A glutamate on one helix of the target, a YlxR family protein from Chloroflexota, lay within a cluster of hydrogen bonds from the starting antibody Fv. An arginine followed it in sequence, and a glutamine stood about one helical turn away. All structures and binding outcomes described here were predicted by computation, and none was measured in an experiment.

Target sequence: MTRSTAKSKKSKRKPRHVPKRTCVGCRRVDEKRALIRVVRRPDGVFVDPTGKMPGRGAYLHDDPACWERGLQGALARALKTELTTEDQQRLQTFAATLKAHPAEEPDA

Starting Fv: VH: EVTLKESGPALVKPTQTLTLTCTFSGFSFPTDMASVGWIRQPPGKALEWLANIYALDSKVYNPSLKNRLTISKDTSKNQVVLTMTNMDPVDTATYYCARNNELGIKVWGQGTMVTVSS VL: DIQMTQSPSSLSASVGDRVTITCLASEDIGDYLAWYQQKPGKAPKLLIYAADSLESGVPSRFSGSGSGTDYTLTISSLQPEDFATYYCQQSFGLVWTFGGGTKVEIK

Here is the predicted structure of the unmutated complex.
Amino acid sequence: MTRSTAKSKKSKRKPRHVPKRTCVGCRRVDEKRALIRVVRRPDGVFVDPTGKMPGRGAYLHDDPACWERGLQGALARALKTELTTEDQQRLQTFAATLKAHPAEEPDA
Amino acid sequence: EVTLKESGPALVKPTQTLTLTCTFSGFSFPTDMASVGWIRQPPGKALEWLANIYALDSKVYNPSLKNRLTISKDTSKNQVVLTMTNMDPVDTATYYCARNNELGIKVWGQGTMVTVSS
Amino acid sequence: DIQMTQSPSSLSASVGDRVTITCLASEDIGDYLAWYQQKPGKAPKLLIYAADSLESGVPSRFSGSGSGTDYTLTISSLQPEDFATYYCQQSFGLVWTFGGGTKVEIK
């Protein structure tokens, strides 16, 4: 990595900034690395663990509650595609491996 | 074909607890990733959303009523149950159950009128 | 809570008129906006979901538009069966809210 790639000088006065994305399930912003990317590809919709697969992406927390809401329309809308039966089954099988977080966002 | 039907008492006295049952067909928990919700409408007034229950048992309540509402499901009977405590005449309304997703309330029951009076 | 301000609260129109109804959300709701029609004594019926998607079986004279906080339902040529009350509803938040309704009456 060369020094010239650090030419994002417009943001250099701030602390090292971590990329953020919105979870389509709970609609809260979080650090990108705390979220699971789901990607639309020509052959379907897949979990993208590395975040590097090409295609339109959307993000969800690693919490089954977020996936439950995501799979009920929000993910399809964010990816601008309908989920096929095969897509739905693949994503639901993945969501079943997740553990719930004790996260009521108190916020106020 | 998805259908939902509300059942419960037509008349409730003030302070009593209302229990409403939504019996549905054409989908099932947890096989279908859907939610069932409750909405009410006082006579001549606007719709008010009350609660949702999701296939994996997540629950969300209208915060203005949250201490009074409990939603639960019985997946073996294709039923969702709403209880609302401490009923008051202002709670007189038609109560609907409905099948939803996160983009809209797709299928509504016919509604059941609940009157709260002495 | 996300508040939905619907306007007008009522309107009078003739068959064939173009009718518009607006909803203003108290914050950006990301097109998580639905429109419903309700006739007296009946349950509401979904017309539009995701701000601009027409529900199956709904006549094409109904359309939705808008983004962010401002949304509009349009009936391009009002028919006798369209005299009803219309509601908007947001599903962006975990807590769902409806607009106050718009009664469309015969002029």

Antibody residues are marked HC (heavy chain) or LC (light chain) and numbered sequentially along each chain, not by an antibody scheme. At the start, CDR-H2 hydrogen-bonded to that glutamate, target Glu68, through HC Ala55, Leu56 and Ser58, while HC Tyr54 lay across target Glu68, Arg69 and Gln72. HC Glu102 in CDR-H3 formed a salt bridge with target Arg27, and the light chain met target Arg27, Arg69 and Arg77. Each variant was made from, and compared with, the incumbent, the best design up to that point.

The first variant, HC Pro30Leu in CDR-H1, came out far ahead in the prediction and became the incumbent. The proline had made no stable contact, whereas the leucine's backbone hydrogen-bonded to target Gln92. Proline restricts the backbone and lacks an amide hydrogen, so its removal may have let the loop settle more favorably. Contacts also shifted elsewhere, with HC Ser58 gaining a hydrogen bond to the backbone of target Ala65.

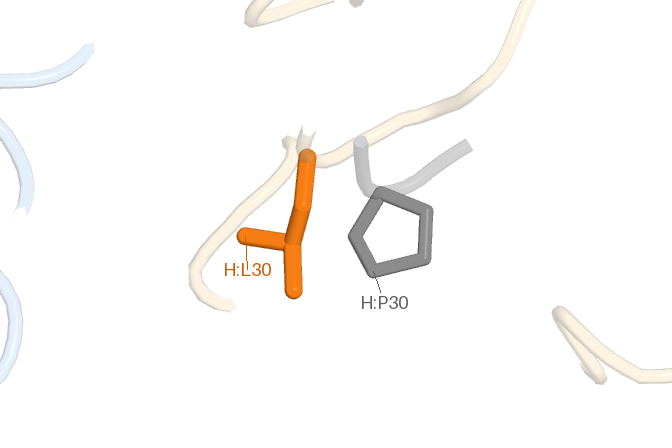
HC Pro30Leu, with no target residue near enough to draw; close-ups show the old side chain in gray, the new one in orange and target residues in blue. Here and below, any dashes link polar atoms that lie close in one sampled model; the text goes by what most predictions agree on, which may be fewer bonds.

With HC Ser35Asn in CDR-H1 and LC Phe92Trp in CDR-L3, predicted affinity decreased. The asparagine kept the serine's hydrogen bond to target Gln72. The tryptophan still rested against target Arg27 but lost the backbone hydrogen bond to target Arg69, and HC Ser58 lost its bonds to target Ala65 and Glu68. Either larger side chain might have displaced the Fv.

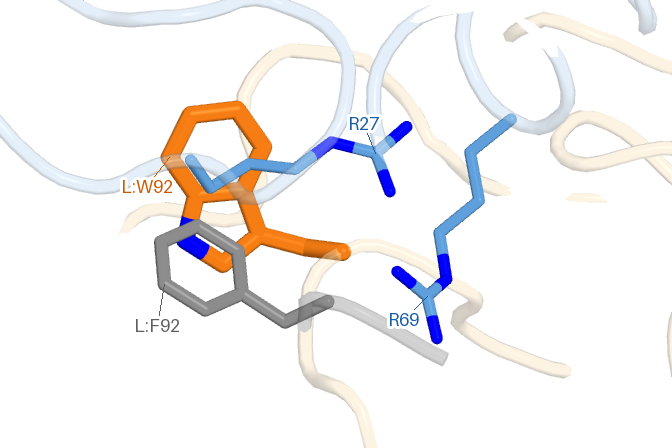
LC Phe92Trp beside target Arg27 and Arg69.

HC Leu30Asp, combined with HC Ser58Ile in CDR-H2, was far inferior by the score. No reliable pose emerged, so the new contacts were unknown. Isoleucine lacks the hydroxyl with which the serine had bonded to target Ala65 and Glu68, a plausible cost that could not be separated from that of the aspartate.

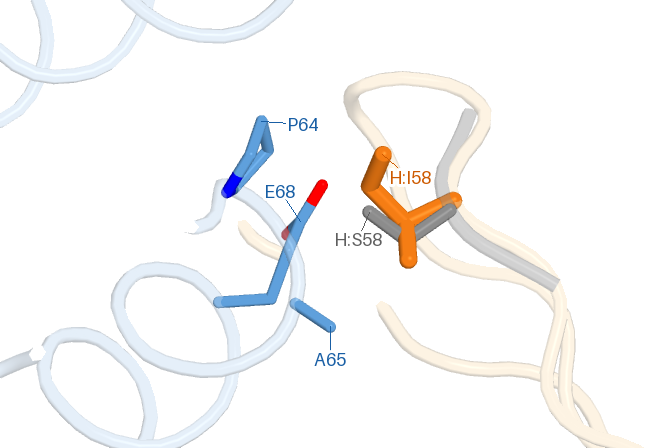
HC Ser58Ile with target Pro64, Ala65 and Glu68.

HC Thr31Lys in CDR-H1 together with LC Phe92Tyr was predicted to strengthen binding, and both mutations were carried forward. Neither residue at HC 31 made a lasting contact. The tyrosine, like the phenylalanine, packed against target Arg27 and bonded to target Arg69 through its backbone. The contacts therefore did not explain the gain, and neither mutation could be credited alone.

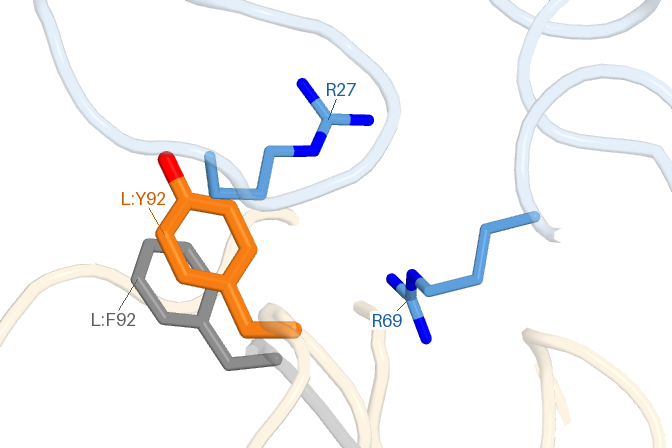
LC Phe92Tyr beside target Arg27 and Arg69.

LC Ser53Thr in CDR-L2 and LC Ser91Ala in CDR-L3 left predicted affinity about the same, and neither was kept. LC 53 had no steady contact before or after. Alanine preserved the hydrogen bond from LC 91 to target Arg69, which belonged to the backbone, suggesting that the serine hydroxyl was dispensable.

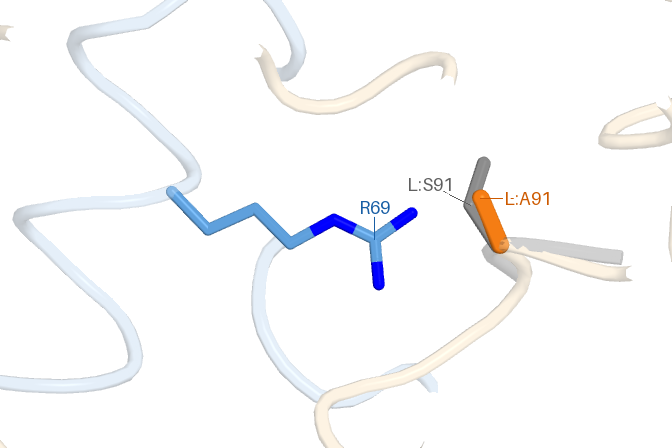
LC Ser91Ala next to target Arg69.

The single mutation HC Tyr54Leu in CDR-H2 came out far behind in the prediction. The tyrosine had spanned target Glu68, Arg69 and Gln72, but leucine reached only the glutamate. A broad aromatic ring can cover the aliphatic stems of long polar side chains, and a smaller, branched hydrophobe apparently could not take its place.

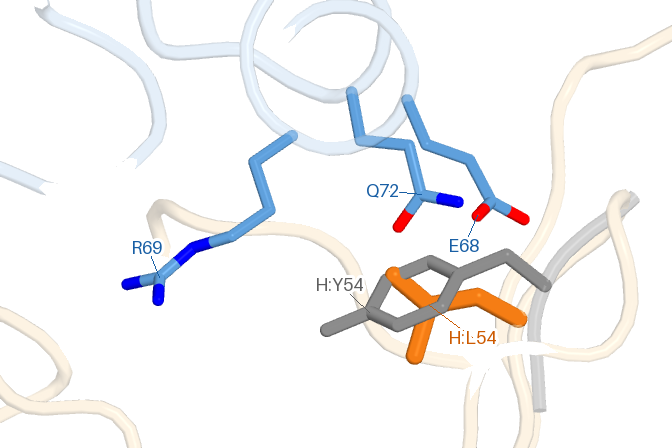
HC Tyr54Leu with target Glu68, Arg69 and Gln72.

Predicted affinity fell sharply with HC Ser35Arg and LC Tyr92Phe, and the complex could not be modelled with confidence. Phenylalanine had already been accommodated at LC 92 in earlier incumbents, which made the arginine the likelier cause. Its long, charged side chain may not have fitted where a small serine had hydrogen-bonded to target Gln72.

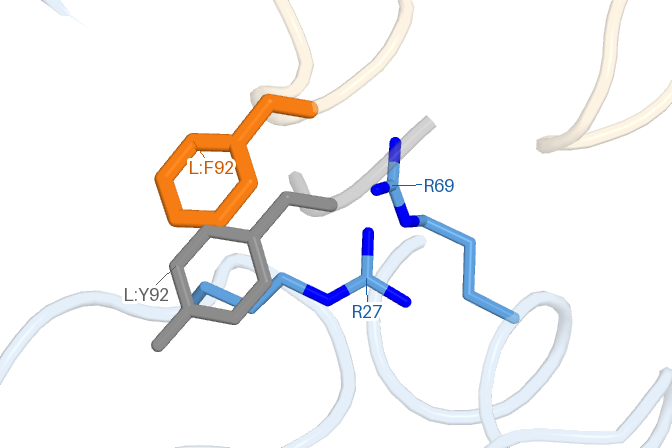
LC Tyr92Phe beside target Arg27 and Arg69.

A variant carrying HC Leu30Asn and LC Tyr92Asp was predicted to weaken binding greatly. The leucine only grazed target Gln92 in the incumbent, while the asparagine made a backbone hydrogen bond to it. The aspartate retained the tyrosine's contacts and added a salt bridge to target Arg27. However, HC Tyr54 came away from target Arg69, and HC Ser58 and Glu102 lost hydrogen bonds to target Ala65 and Gln72, respectively. These losses, or that of the aromatic ring, may have outweighed the new charge pair.

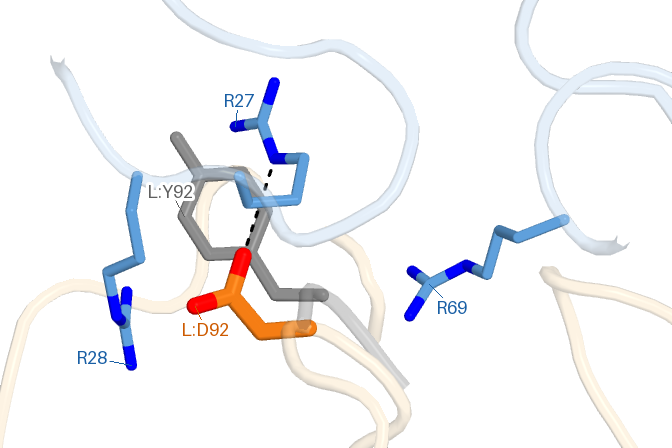
LC Tyr92Asp with target Arg27, Arg28 and Arg69.

On its own, LC Ser53Thr was about level with the incumbent by the score and was not retained. Neither serine nor threonine engaged the target steadily, so the added methyl group presumably had little to act on.

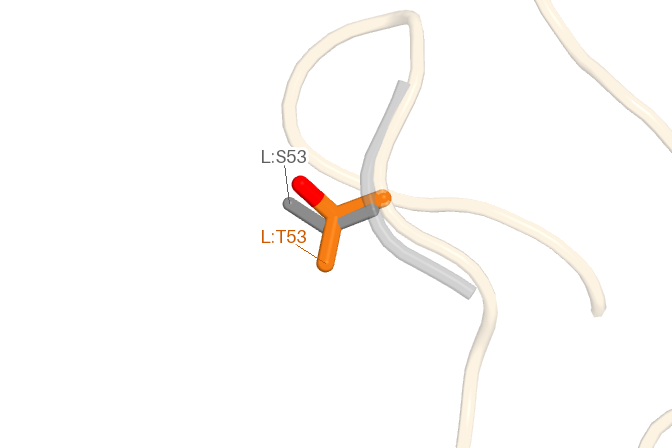
LC Ser53Thr, with no target residue close enough to be drawn.

Pairing HC Leu30Arg with HC Leu56Phe in CDR-H2 made little difference to predicted affinity, and the incumbent stood. Arginine, like leucine, merely brushed target Gln92. The phenylalanine kept the contacts with target Glu68 and Ala95 and also reached target Pro64, while HC Glu102 gained salt bridges to target Arg27 and Arg69. Perhaps offsetting this, HC Ala55 lost its bond to target Glu68 and HC Ser58 lost its hold on target Ala65.

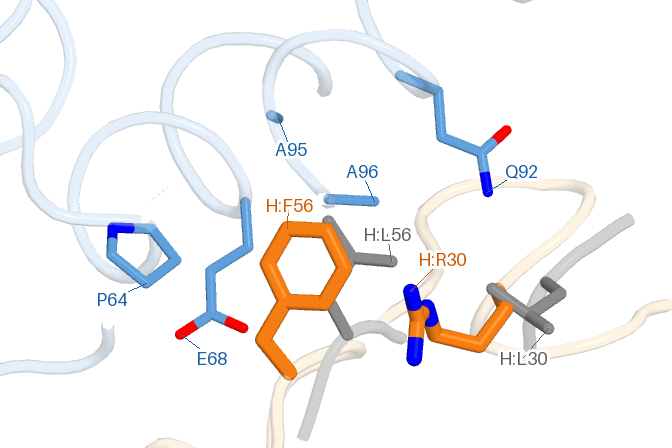
HC Leu56Phe and HC Leu30Arg with target Pro64, Glu68, Gln92, Ala95 and Ala96.

LC Tyr32Trp in CDR-L1 was inferior by the score. Both rings packed against target Arg27, but only the tyrosine hydrogen-bonded to it. A phenolic oxygen can accept a hydrogen bond from arginine, whereas the indole nitrogen is a donor, which probably accounted for some of the decrease.

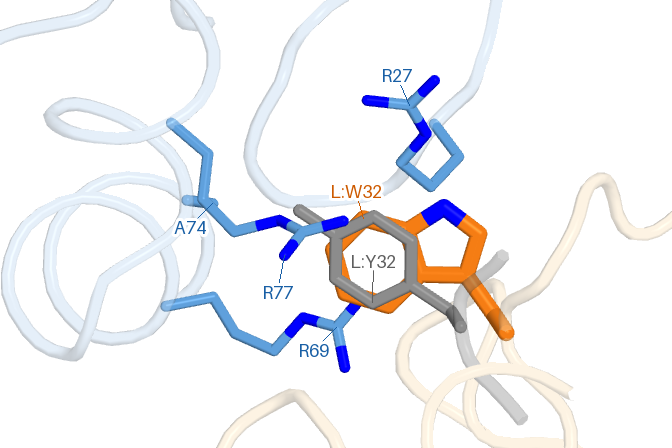
LC Tyr32Trp with target Arg27, Arg69, Ala74 and Arg77.

HC Ser58Phe produced a large decrease in predicted affinity. The phenylalanine still touched target Ala65, but the serine's hydrogen bonds to that residue's backbone and to target Glu68 disappeared, and HC Leu56 parted from target Ala95. Read alongside the earlier isoleucine variant, this pointed to a need for a small hydrogen-bonding side chain here.

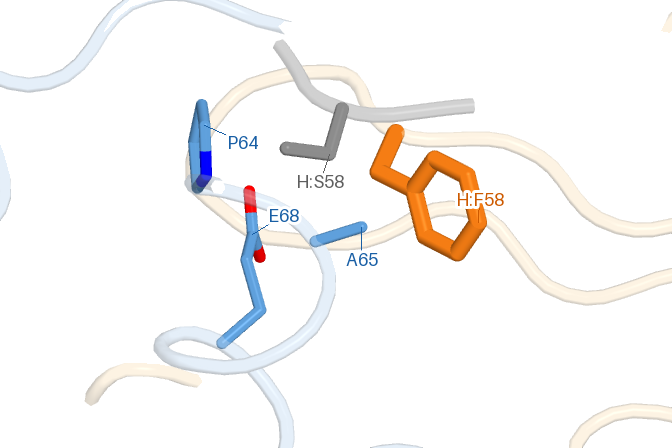
HC Ser58Phe with target Pro64, Ala65 and Glu68.

HC Leu56Phe alone came out roughly even in the prediction and was not adopted. The ring again added contact with target Pro64, and HC Glu102 again gained salt bridges, while HC Ala55 and Ser58 lost the same contacts as in the paired variant. The extra bulk seemed to exchange one set of interactions for another of similar worth.

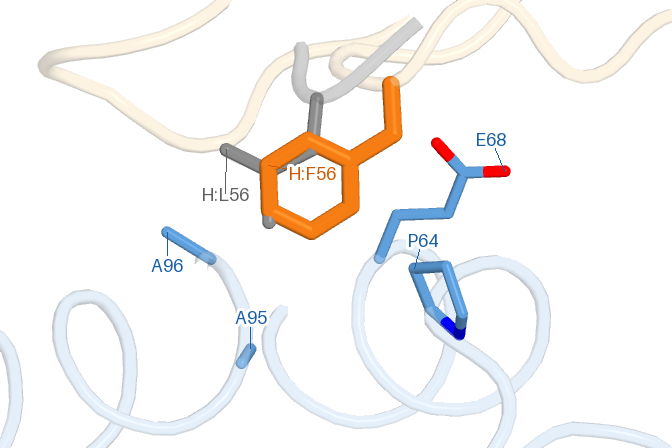
HC Leu56Phe with target Pro64, Glu68, Ala95 and Ala96.

LC Ser91Tyr and LC Trp96Asp, both in CDR-L3, were together predicted to weaken binding. The backbone hydrogen bond at LC 91 moved from target Arg69 to Arg27, and the aspartate lost the tryptophan's marginal contact with target Arg69. New polar contacts appeared, including a salt bridge from LC Glu27 to target Arg28, but HC Asn101 and Leu103 no longer packed against target Gln72 and Arg77. Redistributing bulk within CDR-L3 may have disturbed the neighboring CDR-H3.

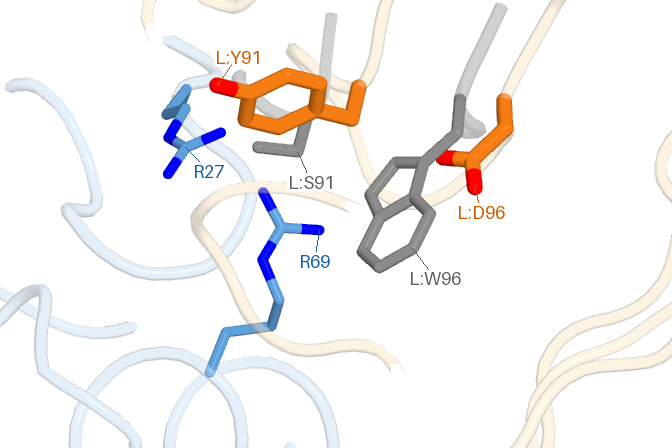
LC Ser91Tyr and LC Trp96Asp with target Arg27 and Arg69.

The combination of HC Tyr54Glu and HC Glu102Leu fell far behind in the prediction and gave no trustworthy pose. The former mutation replaced the ring lying over target Glu68 with a like charge. The latter removed a carboxylate that had hydrogen-bonded to the backbone of target Gly73 and Ala74. Either could have been damaging.

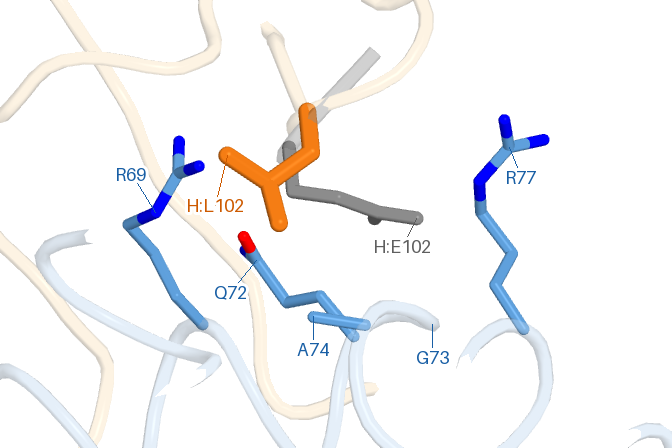
HC Glu102Leu, with the variant laid onto the earlier design's pose, near target Arg69, Gln72, Gly73, Ala74 and Arg77.

HC Ala55Lys in CDR-H2 with LC Tyr32Ile was far inferior by the score. The lysine kept the backbone bond to target Glu68 but formed no salt bridge with it. The isoleucine packed against target Arg77, giving up the tyrosine's packing and hydrogen bond with target Arg27, and HC Met33 and Glu102 lost backbone bonds to target Gln72. This agreed with a preference for tyrosine at LC 32, although the lysine may have shared the blame.

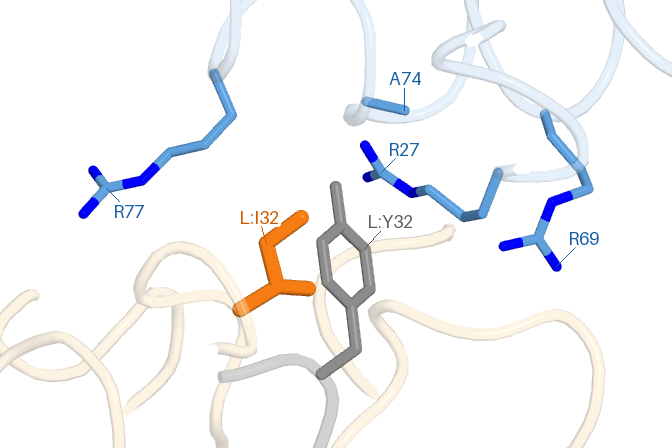
LC Tyr32Ile with target Arg27, Arg69, Ala74 and Arg77.

When HC Leu56Arg was joined by LC Leu94Tyr in CDR-L3, predicted affinity decreased steeply, and the placement of the Fv became uncertain. HC Leu56 had lain against target Glu68 and Ala95, and LC Leu94 against target Cys26 and Arg69. Larger, more polar replacements may have fitted these surfaces poorly, even with a glutamate near the new arginine.

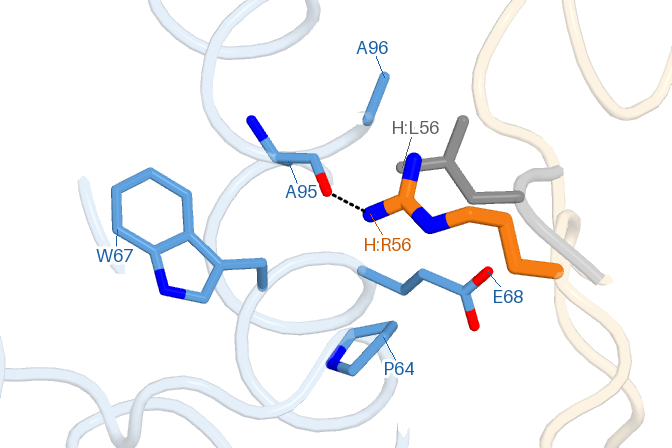
HC Leu56Arg with target Pro64, Trp67, Glu68, Ala95 and Ala96.

LC Ser91Val with LC Tyr92Phe was superior by the score and became the incumbent. Both positions kept their backbone hydrogen bonds to target Arg69 and added others to target Arg27, against which the ring still packed. HC Asp57 gained a backbone bond to target Glu68, and HC Glu102 gained salt bridges to target Arg27 and Arg77, although CDR-H3 lost some packing on target Gln72 and Gly73. The β-branched valine may have favored a better backbone conformation, but it was never tested alone.

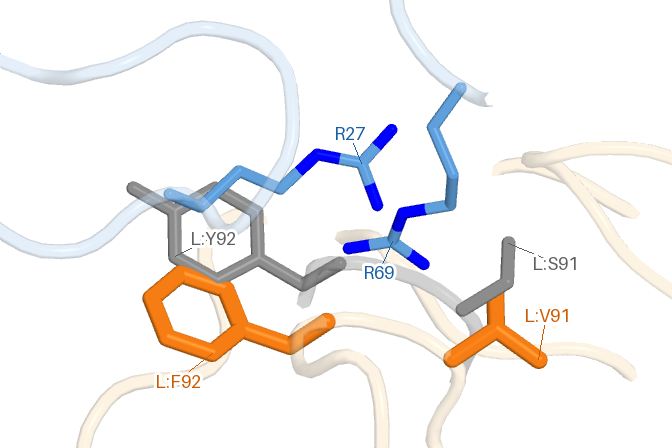
LC Tyr92Phe and LC Ser91Val with target Arg27 and Arg69.

This variant was the best overall, far ahead of the start in the prediction and with a confidently modelled interface. It carried HC Pro30Leu, HC Thr31Lys and LC Ser91Val, LC 92 having returned to phenylalanine.

Final Fv: VH: EVTLKESGPALVKPTQTLTLTCTFSGFSFLKDMASVGWIRQPPGKALEWLANIYALDSKVYNPSLKNRLTISKDTSKNQVVLTMTNMDPVDTATYYCARNNELGIKVWGQGTMVTVSS VL: DIQMTQSPSSLSASVGDRVTITCLASEDIGDYLAWYQQKPGKAPKLLIYAADSLESGVPSRFSGSGSGTDYTLTISSLQPEDFATYYCQQVFGLVWTFGGGTKVEIK

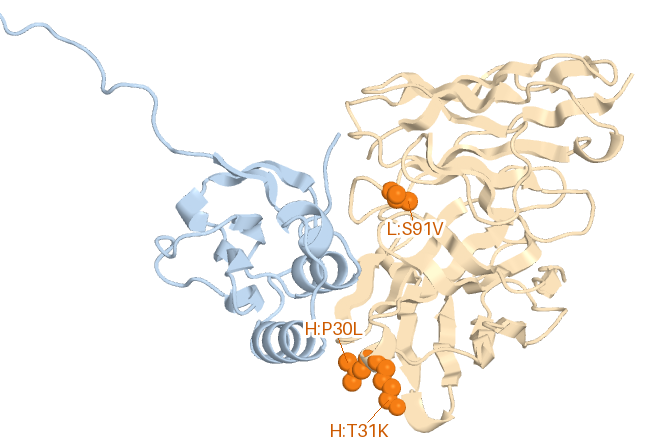
The whole final complex, with the target in pale blue, the Fv in pale orange and side chains that differ from the start as orange spheres.

Taken together, the predictions favored a binder that surrounded target Glu68 with hydrogen bonds from the CDR-H2 backbone and a small hydroxyl side chain at HC 58, while an aromatic ring at HC 54 covered target Glu68, Arg69 and Gln72. At target Arg27 they favored LC Tyr32, which could both pack and accept a hydrogen bond, although only its packing persisted in the final model. Single mutations supported these preferences, and also favored leucine over proline at HC 30, where the benefit seemed to come from the backbone.

Paired mutations suggested, less firmly, a small serine at HC 35 facing target Gln72, a glutamate at HC 102 within reach of target Arg27 and Arg77, and a CDR-L3 with a compact residue at LC 91, phenylalanine or tyrosine at LC 92 and leucine at LC 94. HC 56 accepted either leucine or phenylalanine. The predictions disfavored variants that added bulk at HC 35 or HC 58, removed the ring at HC 54, or put tryptophan at LC 32 or LC 92. Nor did they favor variants that traded a packing residue at HC 56 or LC 92 for a charged one, even when that charge complemented the nearby target residue.